# Heavy- and Light-Chain Swaps Against a Cyanophyceae Peptidoglycan-Binding Protein

The target is a peptidoglycan-binding protein from Cyanophyceae.

Target sequence: MSQQHPSILSRGAQGPEVERLQGELTHLGYDLGSAGVDGIFGEYTEKAVIAFQKDNNITVDGIVGPETGKTLGARLAA

Starting antibody, each chain numbered sequentially from its first residue: VH: EVQLQESGPGLVKPGGSLSLSCAASGFTVSDHNMSWVRQTPERGLEWVAYIYPNSNNSYAPSTVKGRFTVSRDNAKNTLYLQMNSLTSEDTAVYYCAARGRVKGKRTYYWGQGTLVTVSS VL: DIQMTQSPASLSASVGDRVTITCRASENIIILLAWYQQKPGKSPKLLVYNANKLAEGVPSRFSGSGSGTDFSLTISSLQPEDFATYYCQHSYGEPRTFGSGTKLEIK

Predicted starting complex, target first:
Amino acid sequence: MSQQHPSILSRGAQGPEVERLQGELTHLGYDLGSAGVDGIFGEYTEKAVIAFQKDNNITVDGIVGPETGKTLGARLAA
Amino acid sequence: EVQLQESGPGLVKPGGSLSLSCAASGFTVSDHNMSWVRQTPERGLEWVAYIYPNSNNSYAPSTVKGRFTVSRDNAKNTLYLQMNSLTSEDTAVYYCAARGRVKGKRTYYWGQGTLVTVSS
Amino acid sequence: DIQMTQSPASLSASVGDRVTITCRASENIIILLAWYQQKPGKSPKLLVYNANKLAEGVPSRFSGSGSGTDFSLTISSLQPEDFATYYCQHSYGEPRTFGSGTKLEIK
Repeated sequence: MSQQHPSILSRGAQGPEVERLQGELTHLGYDLGSAGVDGIFGEYTEKAVIAFQKDNNITVDGIVGPETGKTLGARLAA
Repeated sequence: EVQLQESGPGLVKPGGSLSLSCAASGFTVSDHNMSWVRQTPERGLEWVAYIYPNSNNSYAPSTVKGRFTVSRDNAKNTLYLQMNSLTSEDTAVYYCAARGRVKGKRTYYWGQGTLVTVSS
Repeated sequence: DIQMTQSPASLSASVGDRVTITCRASENIIILLAWYQQKPGKSPKLLVYNANKLAEGVPSRFSGSGSGTDFSLTISSLQPEDFATYYCQHSYGEPRTFGSGTKLEIK
């Protein structure tokens, strides 16, 4: 189990936790646009989160909270 | 042409302070993730500071324990590293680096490196 | 902190050889692994990012692979300019850490 408790991440966030999220989404096959893994939660990262949420039948809000974080962890383990 | 030029080498006594500068040309410093990376002969490479574009959001690892502060001056297109409470463990070559992207591919631009020696 | 273990520490090879070097992370870093090349007296050069993406200007003889904890860099046919030290580095959380390097020497 990850020792890192997820912060809530949304449009405008920056930092290492955003880079981690972007790497996870990229690994799972989601498109982050030309910027890729840059540590900046912009439009393409938000769209990727929305797509992930839709694909997993969870709340679709473009925000990485506990539900989306847990779902990301489950998909990365599979 | 992108160029990064660190300030010249420094000699500092333990407990002292030093500010490094890195002048950039060919790109706008505020638009890039800018970094300081140091290298010692025995310990290899270490990221010691970086700062995110268009913000003052920056990071330094616990190894430099708030002693190092990265900043930039957008008017001068220059990155800085303020180093305080220096010890011999901080002796290293310090590189300025910029993360860029060309045709959708990541690249890094690097300065030549500048030697910082902490010795009595 | 996530530790990066490179092997081998040094390797001798001839021009034309296929070379593979490895990097193991102490925790799952998914794909957030980069490879750098460094020649004596020079700054590092990014070769590979996100485990398998070639950086700008890097020849196609370089390739990266792996995910999770086990990663490799392969040079399919060594050229004289490839004799250097190679470092892996993760960016999965903080701090970003490097491996101790693999020195690739001409035989």

Structures and outcomes alike are computed, not measured: each effect comes from comparing how a structure prediction model rates the interfaces.

## Heavy Y52K + heavy R99F

Q: Heavy Tyr52, in CDR-H2, packs on the target's Gly15 and Gly39 and hydrogen-bonds to its Glu19. Heavy Arg99, in CDR-H3, forms a salt bridge with the same Glu19 and hydrogen-bonds to the backbone of Asp38. Is it true, as my colleague thinks, that the Y52K + R99F variant binds the target more poorly than the parent, here the starting antibody?

A: Yes, your colleague is right: predicted binding is far weaker, and the parent stays. The model finds no reliable placement for Lys52 or Phe99. Lys has no aromatic ring and Phe no charge to offer Glu19, so either loss may matter; the pair cannot be separated here.

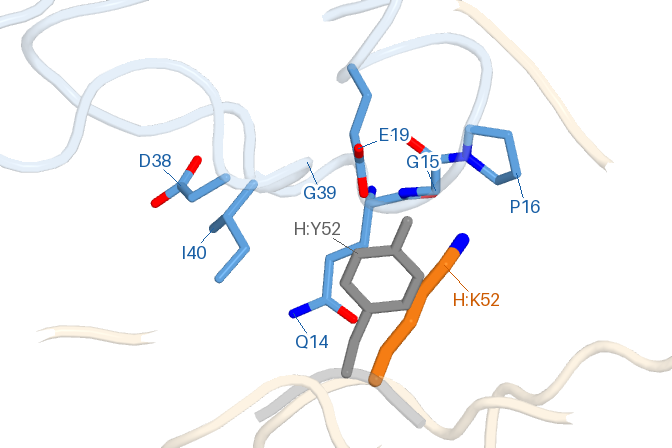
Heavy Y52K, laid onto the earlier design's pose, near the target's Gln14, Gly15, Pro16, Glu19, Asp38, Gly39 and Ile40; old side chain gray, new one orange, target residues blue. Here and below, any dashes link polar atoms that lie close in one sampled model; the text follows the consensus of the predictions, so the two can differ.

## Heavy H32Y

Q: Heavy His32, in CDR-H1, has no steady contact with the target. Statement: swapping it by H32Y would impair recognition of the target. True?

A: Not true; recognition is predicted to improve, and this variant becomes the parent. Tyr32 does not make steady contact either. The one gain is elsewhere: heavy Tyr59 now hydrogen-bonds to the backbone of the target's Gln14. Any benefit from Tyr32 is therefore probably indirect, and the contacts do not show how it arises.

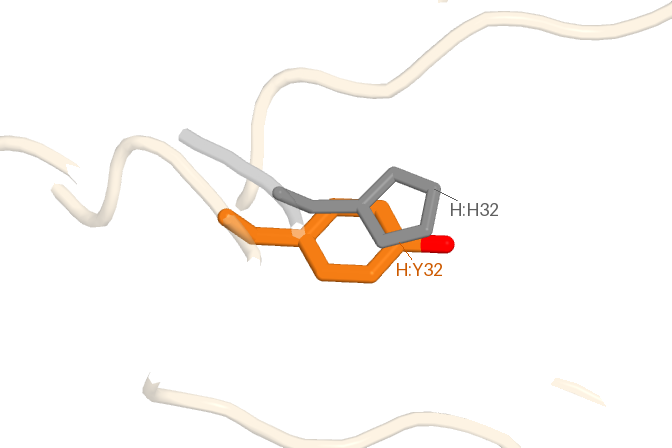
Heavy H32Y, with no target residue close enough to be drawn.

## Light N28F

Q: Light Asn28, in CDR-L1, sits at the margin of the interface, with only slight contact to the target's Gln3 and Leu76. True or false: with N28F, the antibody no longer binds the target as well as the parent.

A: True, it is predicted to bind less well, so the parent is unchanged. Phe28 does gain packing on the target's His27, one aromatic residue against another. That extra contact does not explain the decline, and nothing else in the contacts does.

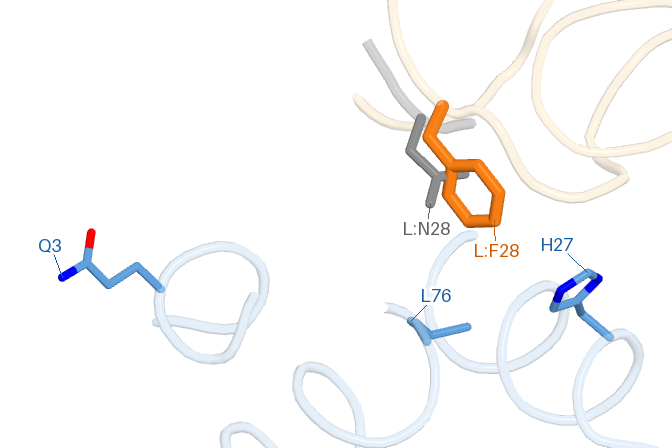
Light N28F near the target's Gln3, His27 and Leu76.

## Heavy Y59S

Q: Heavy Tyr59, in CDR-H2, hydrogen-bonds to the backbone of the target's Gln14 and packs on Gly15 and Pro16. Is it true, as my colleague thinks, that the Y59S variant binds more poorly than the parent?

A: Yes, and by a large margin in the prediction; the parent is kept. Ser59 cannot be placed with confidence. Ser keeps a hydroxyl but loses the aromatic ring, so it probably offers too little surface to cover Gly15 and Pro16.

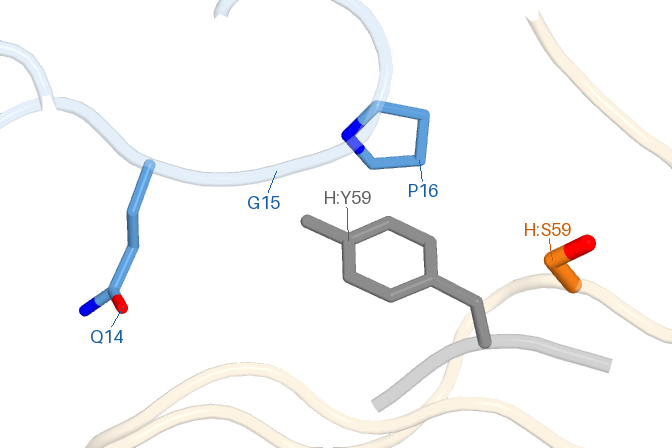
Heavy Y59S near the target's Gln14, Gly15 and Pro16.

## Light I30L + light Y92D

Q: Light Ile30, in CDR-L1, packs on the target's Gly23, Glu24 and His27. Light Tyr92, in CDR-L3, packs on Arg20 and hydrogen-bonds to Glu24. Statement: I30L + Y92D would impair recognition of the target. True?

A: True, recognition is predicted to be severely impaired, and the parent stands. Yet Leu30 keeps its predecessor's contacts and adds Arg20, while Asp92 forms a salt bridge with Arg20, as opposite charges can. Some neighbors lose packing: heavy Tyr52 on Glu19, light Ile31 on His27 and light Glu94 on Pro16. Those losses may contribute, but this variant alone cannot say which swap is responsible.

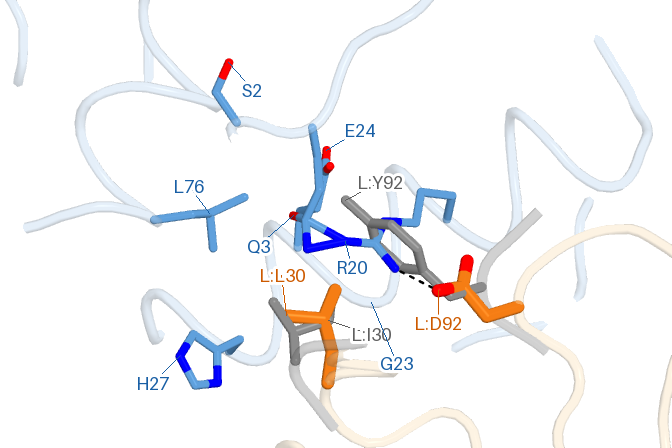
Light I30L and Y92D near the target's Ser2, Gln3, Arg20, Gly23, Glu24, His27 and Leu76.

## Heavy N33Q + light Y92D

Q: Heavy Asn33, in CDR-H1, only grazes the target's Glu19. Light Tyr92 again packs on Arg20 and hydrogen-bonds to Glu24. True or false: with N33Q + Y92D, the antibody no longer binds the target as well as the parent.

A: False; it is predicted to bind better, and both swaps are carried forward. Gln33, one carbon longer than Asn, hydrogen-bonds to Glu19, and Asp92 forms a salt bridge with Arg20. The price includes Tyr59's hydrogen bond to the backbone of Gln14. The new polar contacts plausibly help, but the credit cannot be divided. At least Asp92 is compatible with a better variant.

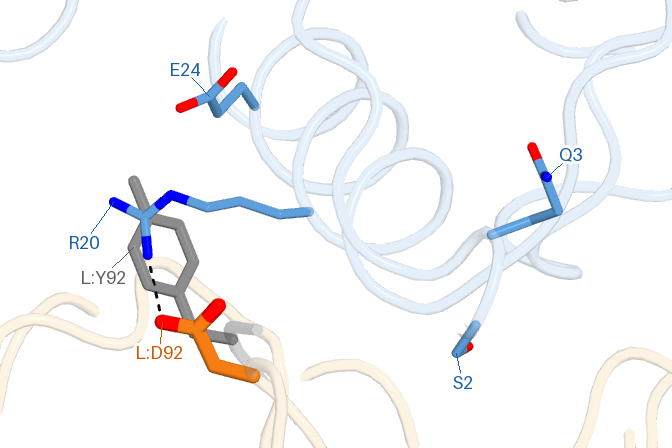
Light Y92D near the target's Ser2, Gln3, Arg20 and Glu24.

## Light I30G

Q: Light Ile30 in the new parent packs on the target's Arg20, Glu24 and His27. Is it true, as my colleague thinks, that the I30G variant binds more poorly than the parent?

A: Yes, your colleague is right; the predicted loss is large, and the parent remains. Gly30 has no reliable placement. With no side chain, Gly cannot replace the greasy surface that Ile lays against these residues, which is the likely reason.

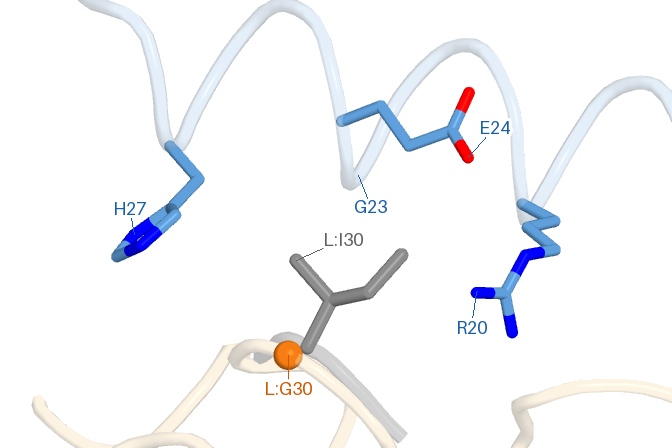
Light I30G, laid onto the earlier design's pose, near the target's Arg20, Gly23, Glu24 and His27.

## Heavy Y52H

Q: Heavy Tyr52 packs on the target's Gln14, Gly15 and Gly39 and hydrogen-bonds to Glu19. Statement: Y52H would impair recognition of the target. True?

A: True, and the predicted impairment is large; the parent is retained. His52 makes only faint contact with Gln14, Gly15 and Pro16, and the hydrogen bond to Glu19 is gone. Heavy Ser55 also loses its hydrogen bond to Gln14. His is aromatic too, but its smaller ring probably covers less of this surface.

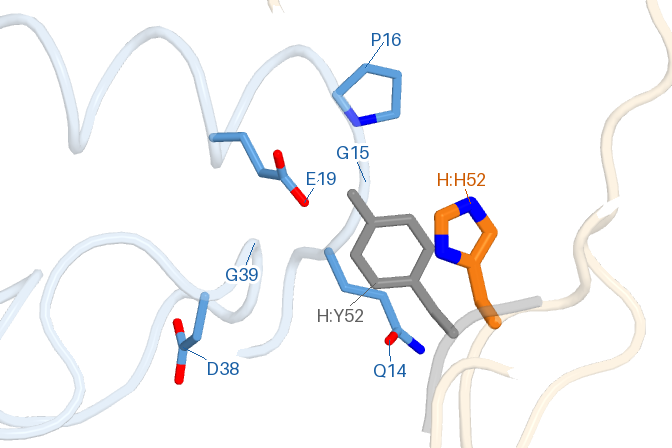
Heavy Y52H near the target's Gln14, Gly15, Pro16, Glu19, Asp38 and Gly39.

## Light L32N + light D92E

Q: Light Leu32, in CDR-L1, packs on the target's Glu19 and Arg20. Light Asp92 packs on Arg20 and forms a salt bridge with it. True or false: with L32N + D92E, the antibody no longer binds the target as well as the parent.

A: True, it is predicted to bind far less well, and the parent holds. Neither new residue is placed with confidence. Asn gives up Leu's greasy surface, whereas Glu keeps Asp's charge on a longer side chain. Either change could do harm, and the two are not tested apart.

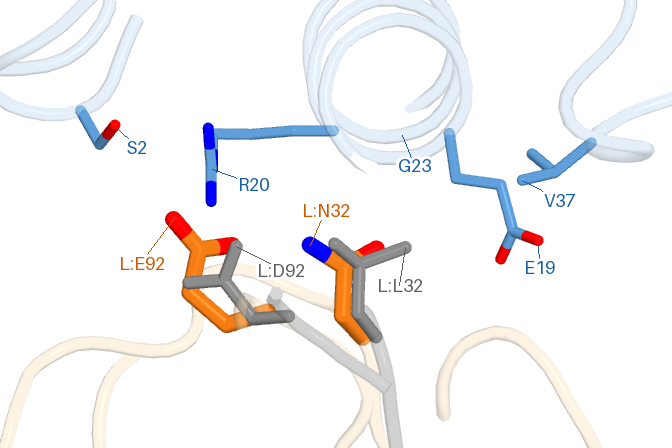
Light L32N and D92E near the target's Ser2, Glu19, Arg20, Gly23 and Val37.

## Heavy N57T

Q: Heavy Asn57, in CDR-H2, has only a weak brush with the target's Gln14. Is it true, as my colleague thinks, that the N57T variant binds more poorly than the parent?

A: No, it is predicted to bind more strongly, and it becomes the parent. Thr57 has no steady contact of its own, while heavy Tyr52 gains packing on Glu19. The swap gives up little at Gln14, and its benefit may be indirect; the contacts do not settle the cause.

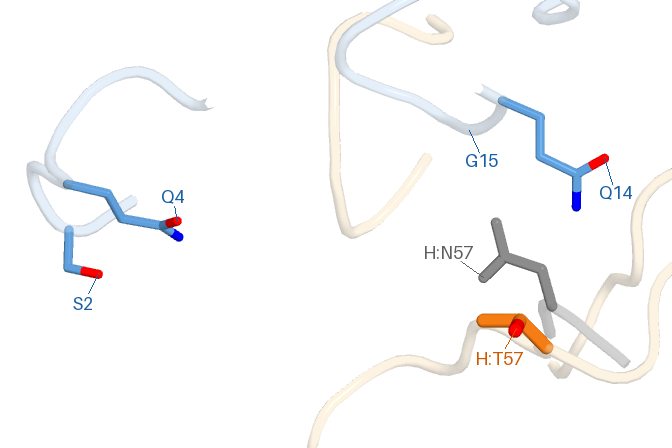
Heavy N57T near the target's Ser2, Gln4, Gln14 and Gly15.

## Light I29V

Q: Light Ile29, in CDR-L1, has no steady contact with the target. Statement: I29V would impair recognition of the target. True?

A: Not true; recognition is predicted to stay steady, and the parent is not replaced. Val29 is also out of contact. Elsewhere, heavy Gln33 hydrogen-bonds to Glu19 and heavy Tyr52 packs on Pro16, without a clear benefit. Val is only one carbon smaller than Ile and equally greasy, so a small effect is reasonable.

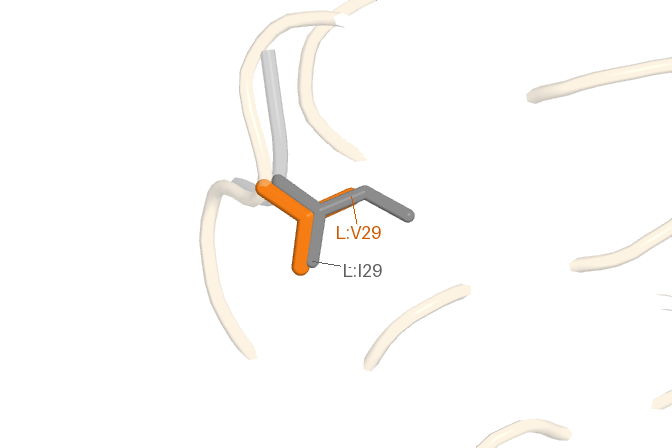
Light I29V, with no target residue close enough to be drawn.

## Light I30L

Q: Light Ile30 packs on the target's Arg20, Glu24 and His27. True or false: with I30L alone, the antibody no longer binds the target as well as the parent.

A: True, predicted binding is far weaker, and the parent stays. Leu30 keeps all three contacts and adds Gly23, though light Ile31 loses its packing on His27. Leu matches Ile in size and greasiness, so the difference may lie in shape; the contact list does not explain so large a drop. The result does make Leu30 a likely contributor to the earlier failure of I30L + Y92D.

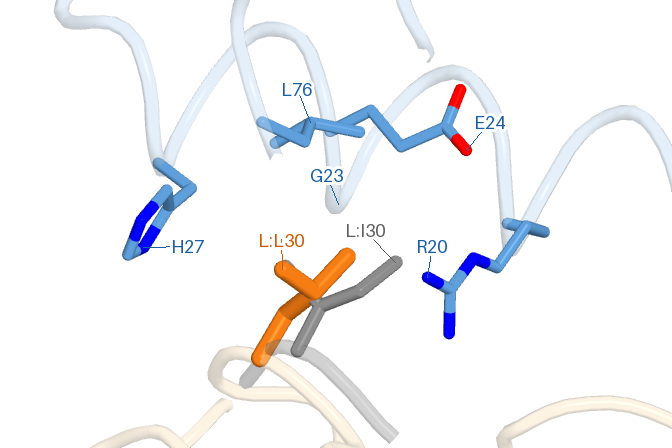
Light I30L near the target's Arg20, Gly23, Glu24, His27 and Leu76.

## Heavy K103G

Q: Heavy Lys103, in CDR-H3, has no steady contact with the target. Is it true, as my colleague thinks, that the K103G variant binds more poorly than the parent?

A: No, predicted binding is comparable, and the parent is unchanged. Gly103 makes no steady contact either. Lys103's charge apparently has no partner on the target, so little is lost with it.

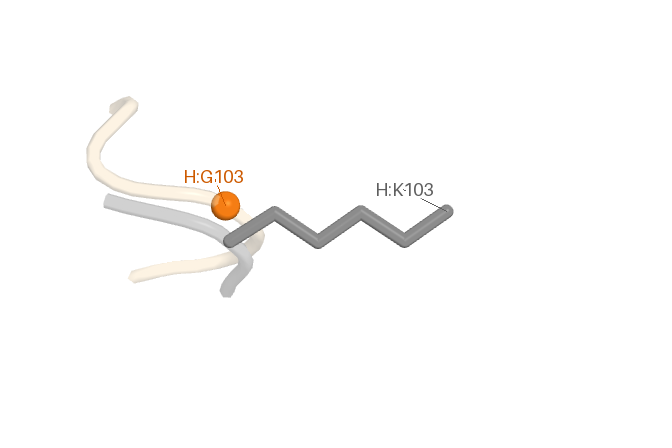
Heavy K103G, with no target residue close enough to be drawn.

## Heavy G104A

Q: Heavy Gly104, in CDR-H3, just reaches the target's Ser34. Statement: G104A would impair recognition of the target. True?

A: Not true; recognition is predicted to hold level, and the parent is kept. Ala104 now packs on Ser34, but a single methyl group adds little surface, which may be why the gain does not register.

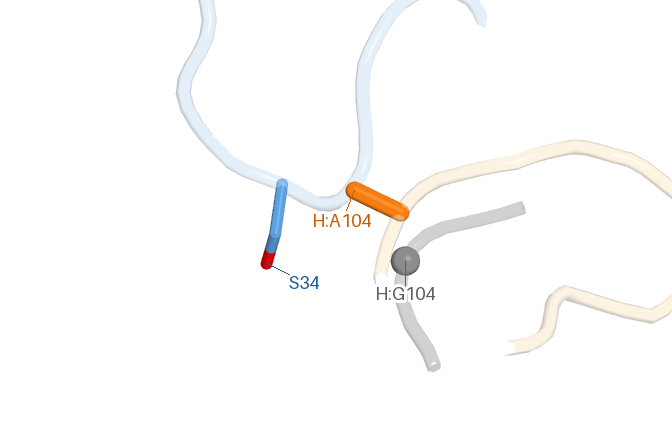
Heavy G104A near the target's Ser34.

## Light I30M

Q: Light Ile30 packs on the target's Arg20, Glu24 and His27. True or false: with I30M, the antibody no longer binds the target as well as the parent.

A: True, it is predicted to bind far less well, and the parent stands. Met30 packs on Gly23, Glu24 and His27 but loses Arg20. Light Ile31 lets go of Gly23 and His27, and light Leu32 trades Arg20 for Gly23. Met is greasy but unbranched and more flexible than Ile, so it may hold this patch less firmly.

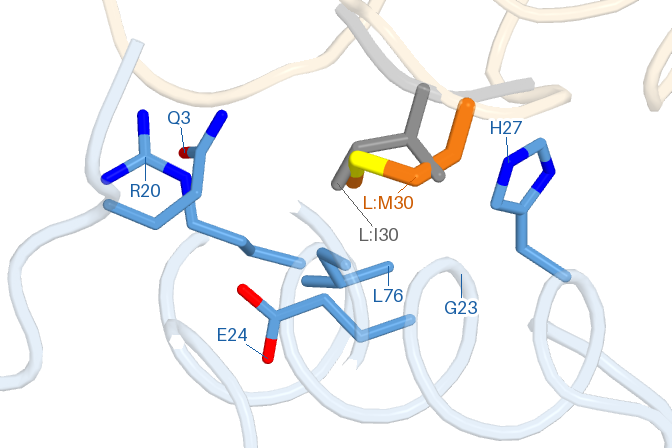
Light I30M near the target's Gln3, Arg20, Gly23, Glu24, His27 and Leu76.

## The best design

The best design overall carries heavy H32Y + N33Q + N57T and light Y92D. It is predicted to bind far better than the starting antibody.

Final antibody: VH: EVQLQESGPGLVKPGGSLSLSCAASGFTVSDYQMSWVRQTPERGLEWVAYIYPNSNTSYAPSTVKGRFTVSRDNAKNTLYLQMNSLTSEDTAVYYCAARGRVKGKRTYYWGQGTLVTVSS VL: DIQMTQSPASLSASVGDRVTITCRASENIIILLAWYQQKPGKSPKLLVYNANKLAEGVPSRFSGSGSGTDFSLTISSLQPEDFATYYCQHSDGEPRTFGSGTKLEIK

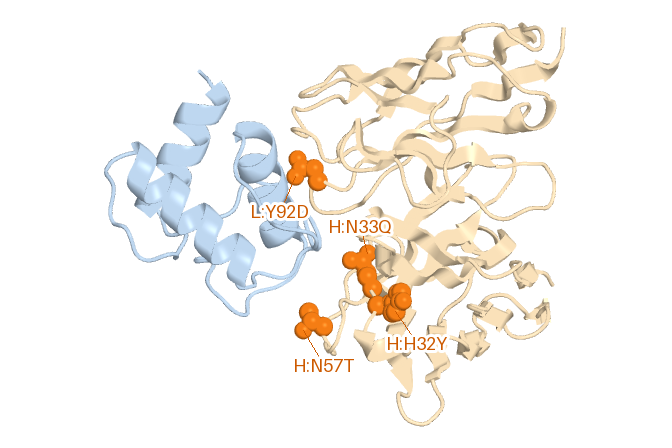
The whole final complex, target pale blue and antibody pale orange, with the side chains that differ from the start as orange spheres.

## What this target wants from a binder

The predictions favor a large aromatic side chain at heavy 52 and heavy 59, against the target's surface around Gly15 and Pro16. Tyr serves at both; His at 52 and Ser at 59 each fail alone. Light 30 favors Ile specifically, against Arg20, Glu24 and His27: Gly, Leu and Met all fare far worse, so greasiness alone is not enough.

Charge matters too. In the final model, heavy Arg99 and light Arg96 pair with the target's Glu19, and light Asp92 pairs with Arg20. Keeping these pairs is sensible, but the evidence is indirect: heavy 99 and light 92 changed only alongside other positions, and light 96 never changed. The same doubt covers greasy Leu at light 32 and Gln at heavy 33.

Away from direct contact, heavy Tyr32 and Thr57 are favored for reasons the contacts leave open, while light 29 and heavy 103 and 104 tolerate small changes. What to avoid is trimming the Tyr residues of CDR-H2, replacing light Ile30, or judging a swap by added contacts alone: light Phe28 and Leu30 both gain packing and still lose predicted binding.